# A nanobody against a Bacillaceae glycosyl transferase

Our target is a group 2 family glycosyl transferase from Bacillaceae, possibly just one domain of it. The site is a helical stretch, rich in hydrophobic side chains, beside strand residues and loops.

The target sequence: MKTRIERTEEVVDQLPLVSVLIPTYNRPRFFEEALCSVLEQTYPNIEIIVGDDSTNDETEKVLQKYLCDHSNIIYIKNSSTLGQFENALMLFHEANGEYINFFNG

The starting nanobody: QVQLVESGGGSVQAGGSLRLSCAASGSPISKYLMAWFRQAPGKGREGVAVIRGATFYADAVKGRFTISQDNAKNTLYLQMNSLKPEDTAMYYCAAVKPGSYLERGLGDKLFDYWGQGTQVTVSS

Co-folded model of the target and the binder:
């Protein structure tokens, strides 16, 4: 594992990081479809940042199924609903990638 | 530090078009999260559009406004089509280097660098 982690880090340094931004609000089924679509991608150097503007924990429950197998998922639950534009601003600001892909969930 | 200067504002009849420009100096805009904000009289400053490779728009302007940037000219643009009287406002270009969201405010408080604004007036 340590050797593979080091090789993964070296590959990541050579390939541009892509941030896939997934804002979501009270649509856990649509969120899961969006997440699965992103997880099917073969590009190796991605981070997935979820901005959860929901008023309940249903999206978080859906995400739990994926966290064991996908260490590149960053989940942000907004403490109060920010609204679509503010949630998007937060995601654009938090992204670390050289390239940004915005993917509604 | 980046300095931002807007231009391209003016008066136009409803249904018309304007293109705003934001000329930047001192630093490449390619390193920033760039946005347009606007402020109508008696109202708070509200986000219009944001760009960092990808784009996002406020609902009120979707399909009518297009944000773009030309990194070679170090310039941010806002193409405004199908203008409505409700679009009347002072329009501002804003920039911030991306970083921890937890250390910053929301909306316009997220942005460190601002232009002086350019007035857009849409008559019916």

All the structures and binding effects here are computed, and none is measured. Numbering runs sequentially along each chain, with no antibody scheme. Every change is made in the binder, on the incumbent, our best design so far.

## CDR2 and CDR3 at the site

We begin with R52F, S100F and Y101F. Arg52 hydrogen-bonds to the target's backbone at Phe92, Ala95 and Gly97, Ser100 grazes its His93, and Tyr101 rests on its Glu94. Judged against the start, this variant confers improved predicted binding and becomes the incumbent.

The pose shifts. Phe52 meets the target's Phe92, Ile100 and Phe102, while Phe101 lies against its Phe92 and His93. An aromatic ring plausibly suits that hydrophobic cluster, though this variant cannot apportion the credit.

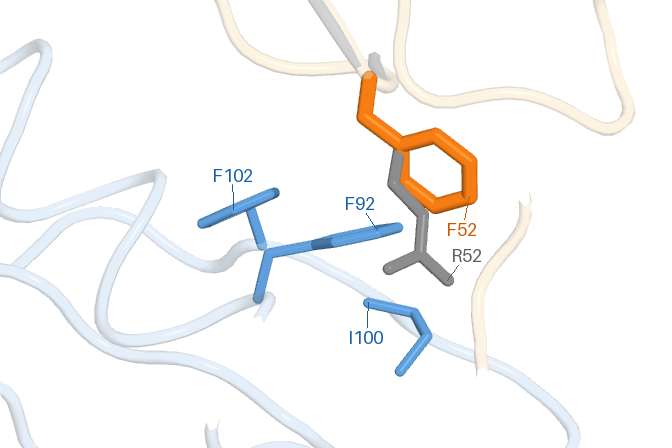
R52F beside the target's Phe92, Ile100 and Phe102, with the old binder laid onto the new pose, the old side chain gray, the new orange and target residues blue. Each close-up shows one of several predicted models, with close polar atoms joined by dashes; the text follows the consensus of the predictions, so the two can differ.

Next come F101Y, E103I and L106Y. Phe101 holds the target's Phe92 and His93, Glu103 has no stable partner, and Leu106 covers the target's Met90 and His93. We expect this variant to lose a great deal of affinity. Neither Tyr101 nor Ile103 settles on the target, and Tyr106 keeps only His93, so lost packing may be responsible.

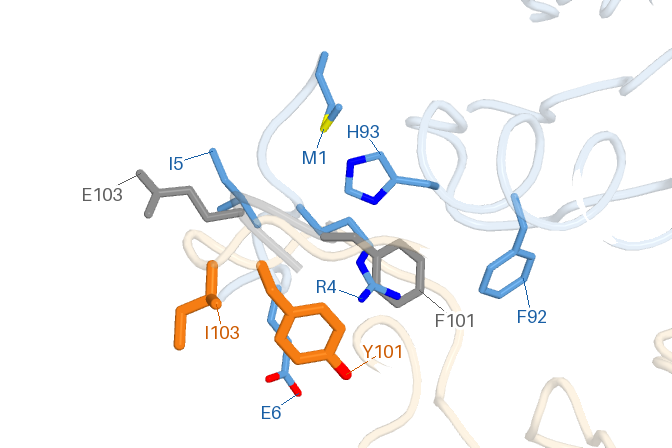
F101Y and E103I, with target residues including Arg4, Phe92 and His93.

Now take V50F, P98M and F101Y. Val50 touches the target's Phe85 and Leu89, Pro98 its Phe92 and Ile100, and Phe101 its Phe92 and His93. In the modelled complex, the set is roughly affinity-neutral, and the incumbent stays. Phe50 adds the target's Ala88 and Phe102, Met98 adds its Tyr99, and Tyr101 moves to its Arg4. Contacts lost elsewhere may offset these gains.

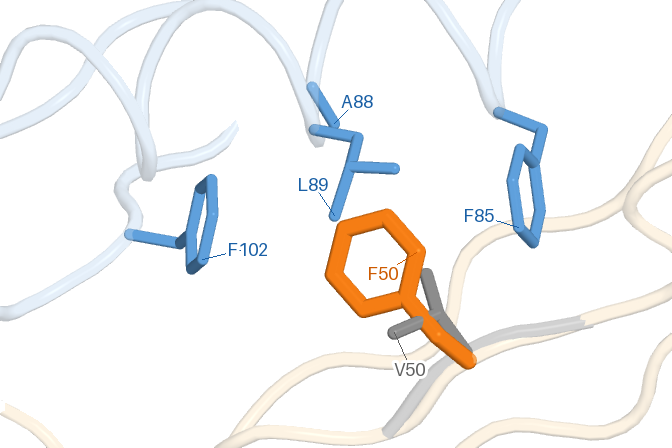
V50F with the target's Phe85, Ala88, Leu89 and Phe102, the old binder laid onto the new pose.

## Around the target's Phe92 and His93

We modify the binder through F52L, K97R and L110F. Phe52 sits in the hydrophobic cluster, Lys97 brushes the target's Phe92, and Leu110 lies on its Leu89 and His93. Predicted affinity falls sharply. Leu52 lets go of the target's Ile100 and Arg97 finds no lasting partner, although Phe110 adds Phe92. Perhaps leucine fills the cluster less well than a ring does.

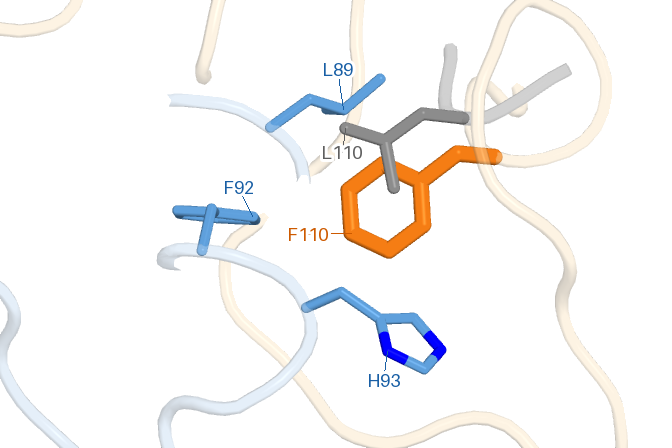
L110F with the target's Leu89, Phe92 and His93.

Consider L102T, L106Y and L110W. Leu102 skims the target's Met1 and Thr3, while Leu106 and Leu110 cover its Met90, Leu89 and His93. According to the prediction, this variant binds far worse than the incumbent. Thr102 makes no stable contact, Tyr106 only grazes the target's Glu86, and Trp110 keeps just His93. The large rings seem to fit poorly along this helix.

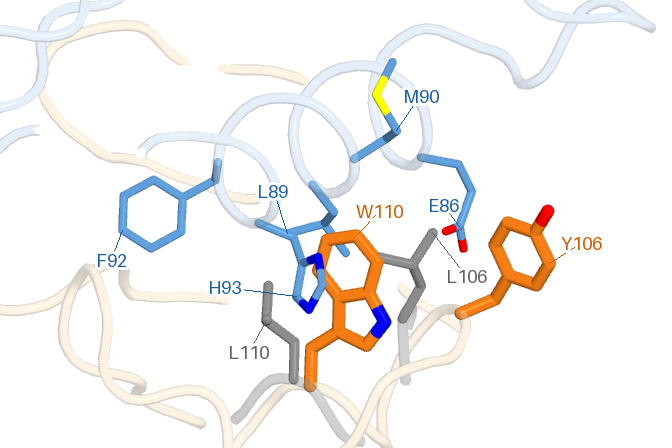
L110W and L106Y with the target's Glu86, Leu89, Met90, Phe92 and His93.

A58S and L102P alter two marginal contacts, Ala58 with the target's Phe85 and Leu102 with its Met1 and Thr3. The computed verdict is a gain, and we carry both forward. Ser58 remains marginal and Pro102 has no stable contact. The binder's Val96 and Leu110 pick up the target's Phe92, while Phe52 loses it. Proline might stiffen CDR3, but the contacts offer no clear explanation.

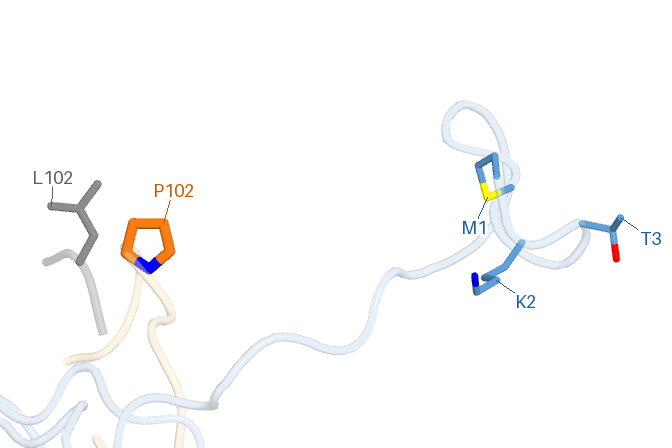
L102P with the target's Met1, Lys2 and Thr3.

## The CDR2 face

F52R restores the original residue where Phe52 now touches the target's Ile100 and Phe102. Against the incumbent, it confers greatly diminished predicted binding. Arginine regains its hydrogen bonds to the target's backbone, but the pose shifts, and the binder's Phe37, Phe56 and Tyr57 lose their links to the target's Phe85, Pro23 and Gln84, respectively. This change stands alone, so we can infer that the ring, and the pose it supports, outweigh those bonds.

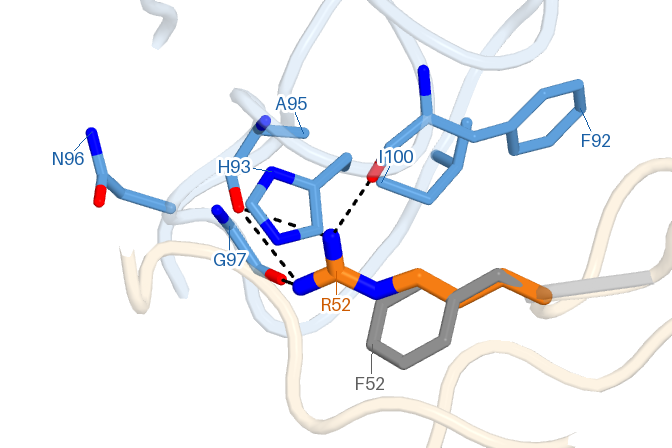
F52R with target residues including Phe92, Ala95, Gly97 and Ile100, the old binder laid onto the new pose.

F56H replaces a ring nestled among the target's Pro23, Gln84, Ala88 and Phe102. This variant is expected to lose much of its affinity. His56 keeps all those neighbours except Pro23. A smaller, more polar ring probably serves this largely nonpolar patch badly.

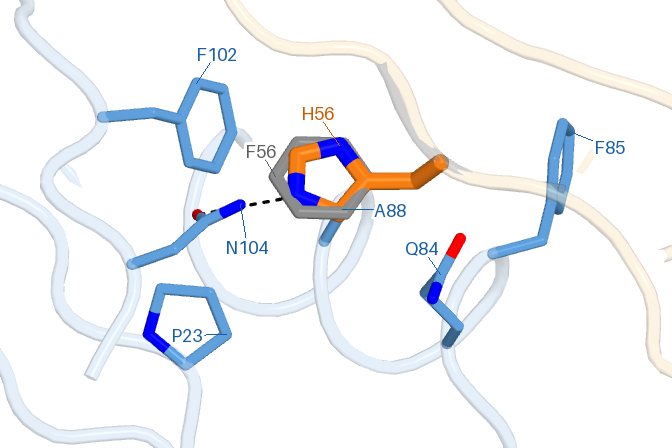
F56H with target residues including Pro23, Gln84, Ala88 and Phe102.

V50Y enlarges the valine that rests on the target's Phe85. For the modelled complex, it is a strongly affinity-reducing change. No reliable pose emerges, so we have no new contacts to read. Phenylalanine was tolerated here alongside other changes in an earlier incumbent, which suggests the hydroxyl may be hard to bury.

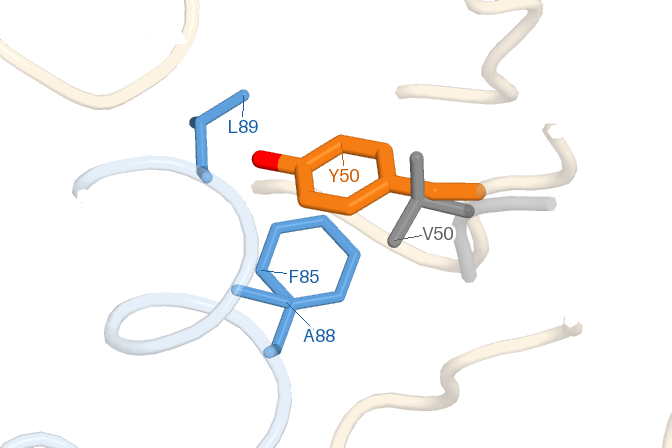
V50Y with the target's Phe85, Ala88 and Leu89.

With F52I and L110I, we replace Phe52, on the target's Ile100 and Phe102, and Leu110, on its Leu89, Phe92 and His93. Computed affinity falls steeply. The pose shifts: Ile52 leaves Ile100 and gains Ala88, Leu89 and Phe92, while Ile110 keeps only Leu89. This again fits a preference for a ring at 52, though either change could contribute.

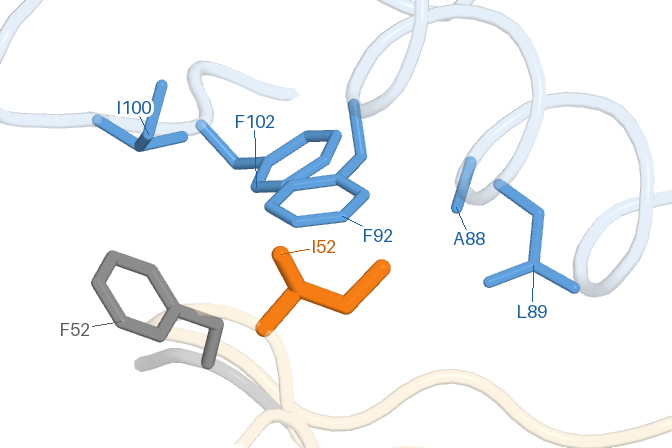
F52I with the target's Ala88, Leu89, Phe92, Ile100 and Phe102.

Now combine V50W, F56L and G105Y. Val50 touches the target's Phe85, Phe56 occupies the patch by its Pro23, and Gly105 grazes its His93. The prediction has this variant binding far worse than the incumbent, with no trustworthy placement. Crowding at 50 and losing the ring at 56 are plausible causes that we cannot separate.

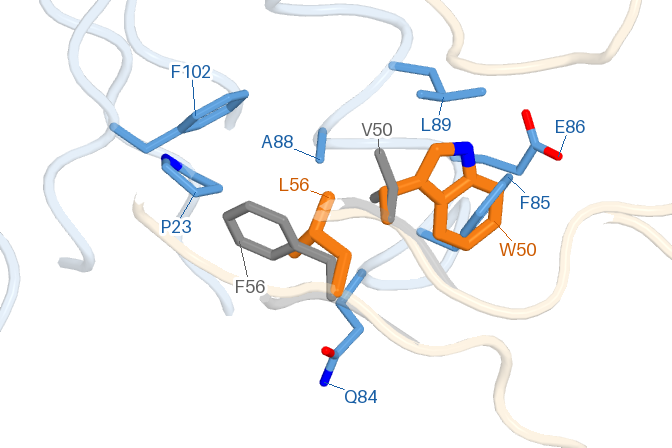
F56L and V50W with target residues including Pro23, Phe85, Ala88 and Phe102, the variant laid onto the earlier design's pose.

## CDR3 along the target's helix

L110G removes a side chain that touches the target's Leu89, Phe92 and His93. The predicted verdict is a gain, and this variant becomes the incumbent. Gly110 makes a backbone hydrogen bond to His93, which the binder's Arg104 ceases to do. Meanwhile Ala35, Phe52 and Ala54 gain the target's Phe85, Phe92 and Phe102, respectively. Removing bulk apparently lets the rest of the binder settle more snugly.

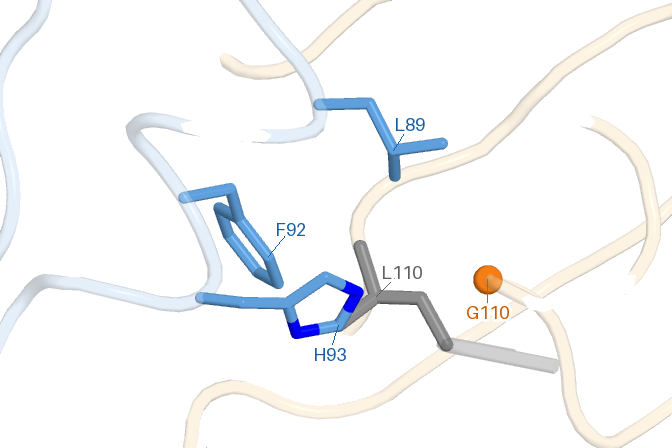
L110G with the target's Leu89, Phe92 and His93.

K97I and F111Y alter Lys97, which brushes the target's Phe92, and Phe111, which lies on its Phe85 and Leu89. Relative to the incumbent, they confer much weaker predicted binding. The pose becomes uncertain. A hydroxyl against that nonpolar pair could be costly, but Ile97 may equally be responsible.

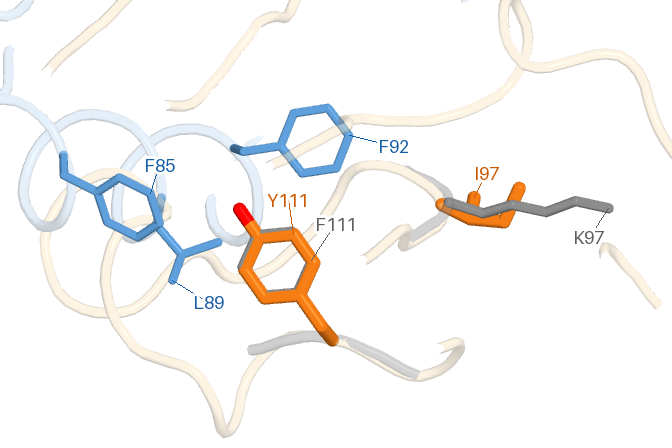
F111Y and K97I with the target's Phe85, Leu89 and Phe92, the variant laid onto the earlier design's pose.

Then we have L33I, S58H and G110F. Leu33 touches the target's Phe92, Ser58 skims its Phe85, and Gly110 bonds to its His93. We expect this variant to lose affinity heavily. Ile33 and His58 keep the same neighbours. Phe110 covers the target's Leu89, Phe92 and His93, but the binder's Phe52 and Val96 lose contacts, consistent with bulk at 110 holding the binder off.

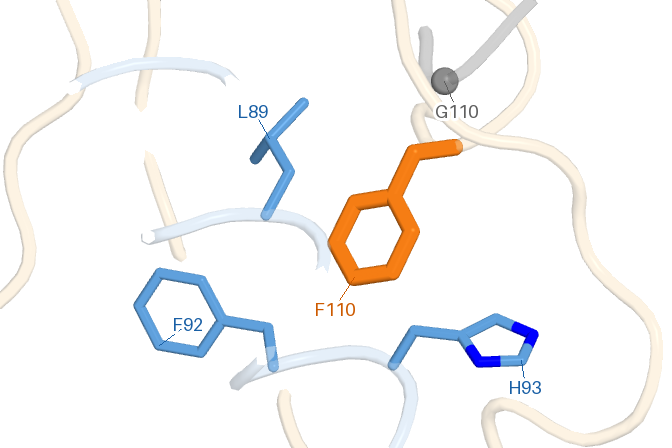
G110F with the target's Leu89, Phe92 and His93.

F101W alters a residue whose backbone hydrogen-bonds to the backbone of the target's His93. In the model it is about affinity-neutral, so we keep Phe101. Trp101 makes the same bond, which probably depends little on which of these rings is attached.

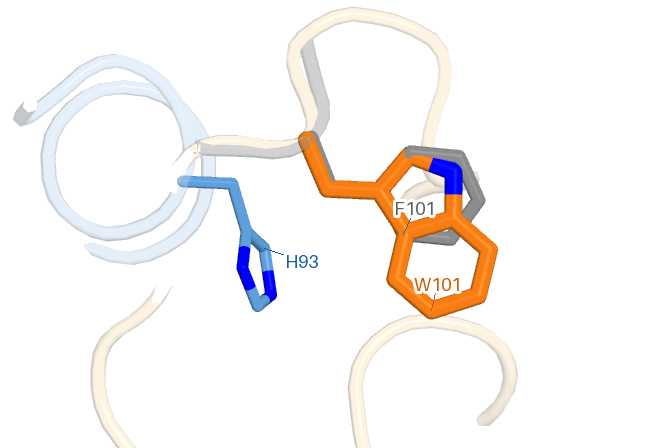
F101W with the target's His93.

Take F100Q and L106I. The binder's Phe100 lies on the target's Glu94 and Asn96, and Leu106 spans its Leu82, Glu86 and Met90. With these changes, predicted affinity falls. Gln100 finds no stable partner, Ile106 retains only Glu86, and Phe111 loses the target's Phe85. Reduced packing at either position could explain the loss.

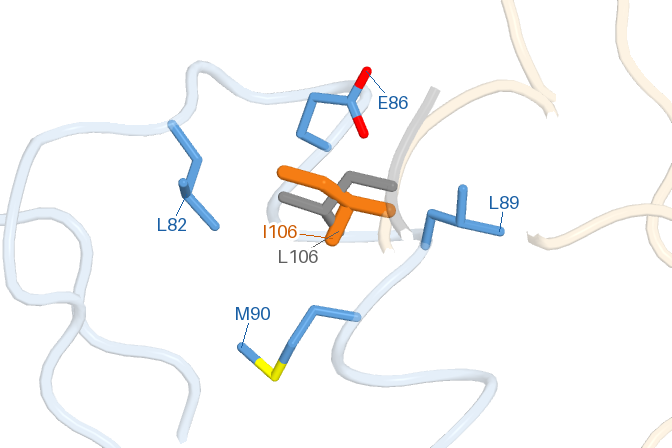
L106I with the target's Leu82, Glu86, Leu89 and Met90.

## What this target wants

The best design overall carries R52F, A58S, S100F, Y101F, L102P and L110G. It is predicted to bind far better than the start, with a confidently modelled interface.

Its sequence: QVQLVESGGGSVQAGGSLRLSCAASGSPISKYLMAWFRQAPGKGREGVAVIFGATFYSDAVKGRFTISQDNAKNTLYLQMNSLKPEDTAMYYCAAVKPGFFPERGLGDKGFDYWGQGTQVTVSS

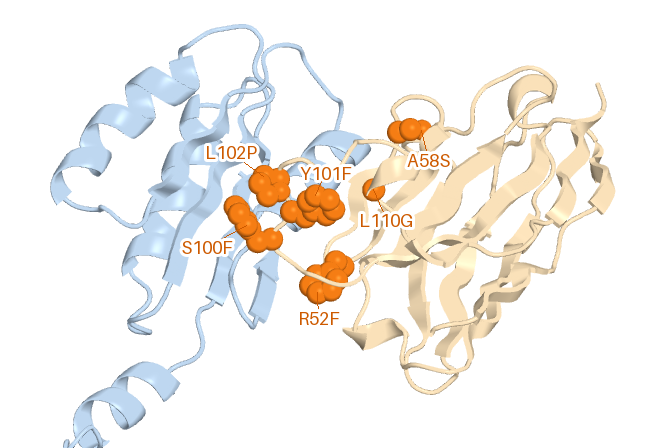
The whole final complex, target pale blue and binder pale orange, with side chains that differ from the start as orange spheres.

The predictions favor phenylalanine at binder position 52, against the target's Phe92, Ile100 and Phe102, and at 56, beside its Pro23 and Ala88. They favor glycine at 110, leaving room at the helix and offering a backbone bond to the target's His93. At 101, phenylalanine and tryptophan serve about equally.

With less certainty, because these positions changed only in groups, they favor Phe100 by the target's Glu94 and Asn96, Leu106 on its Leu82 and Met90, Phe111 on its Phe85 and Leu89, and Ser58 together with Pro102.

They disfavor arginine at 52, histidine at 56 and tyrosine at 50, and more tentatively aliphatic residues at 52 and large rings at 106 or 110. In these models, the target rewards nonpolar rings on its hydrophobic patches and a CDR3 with room to settle against its helix.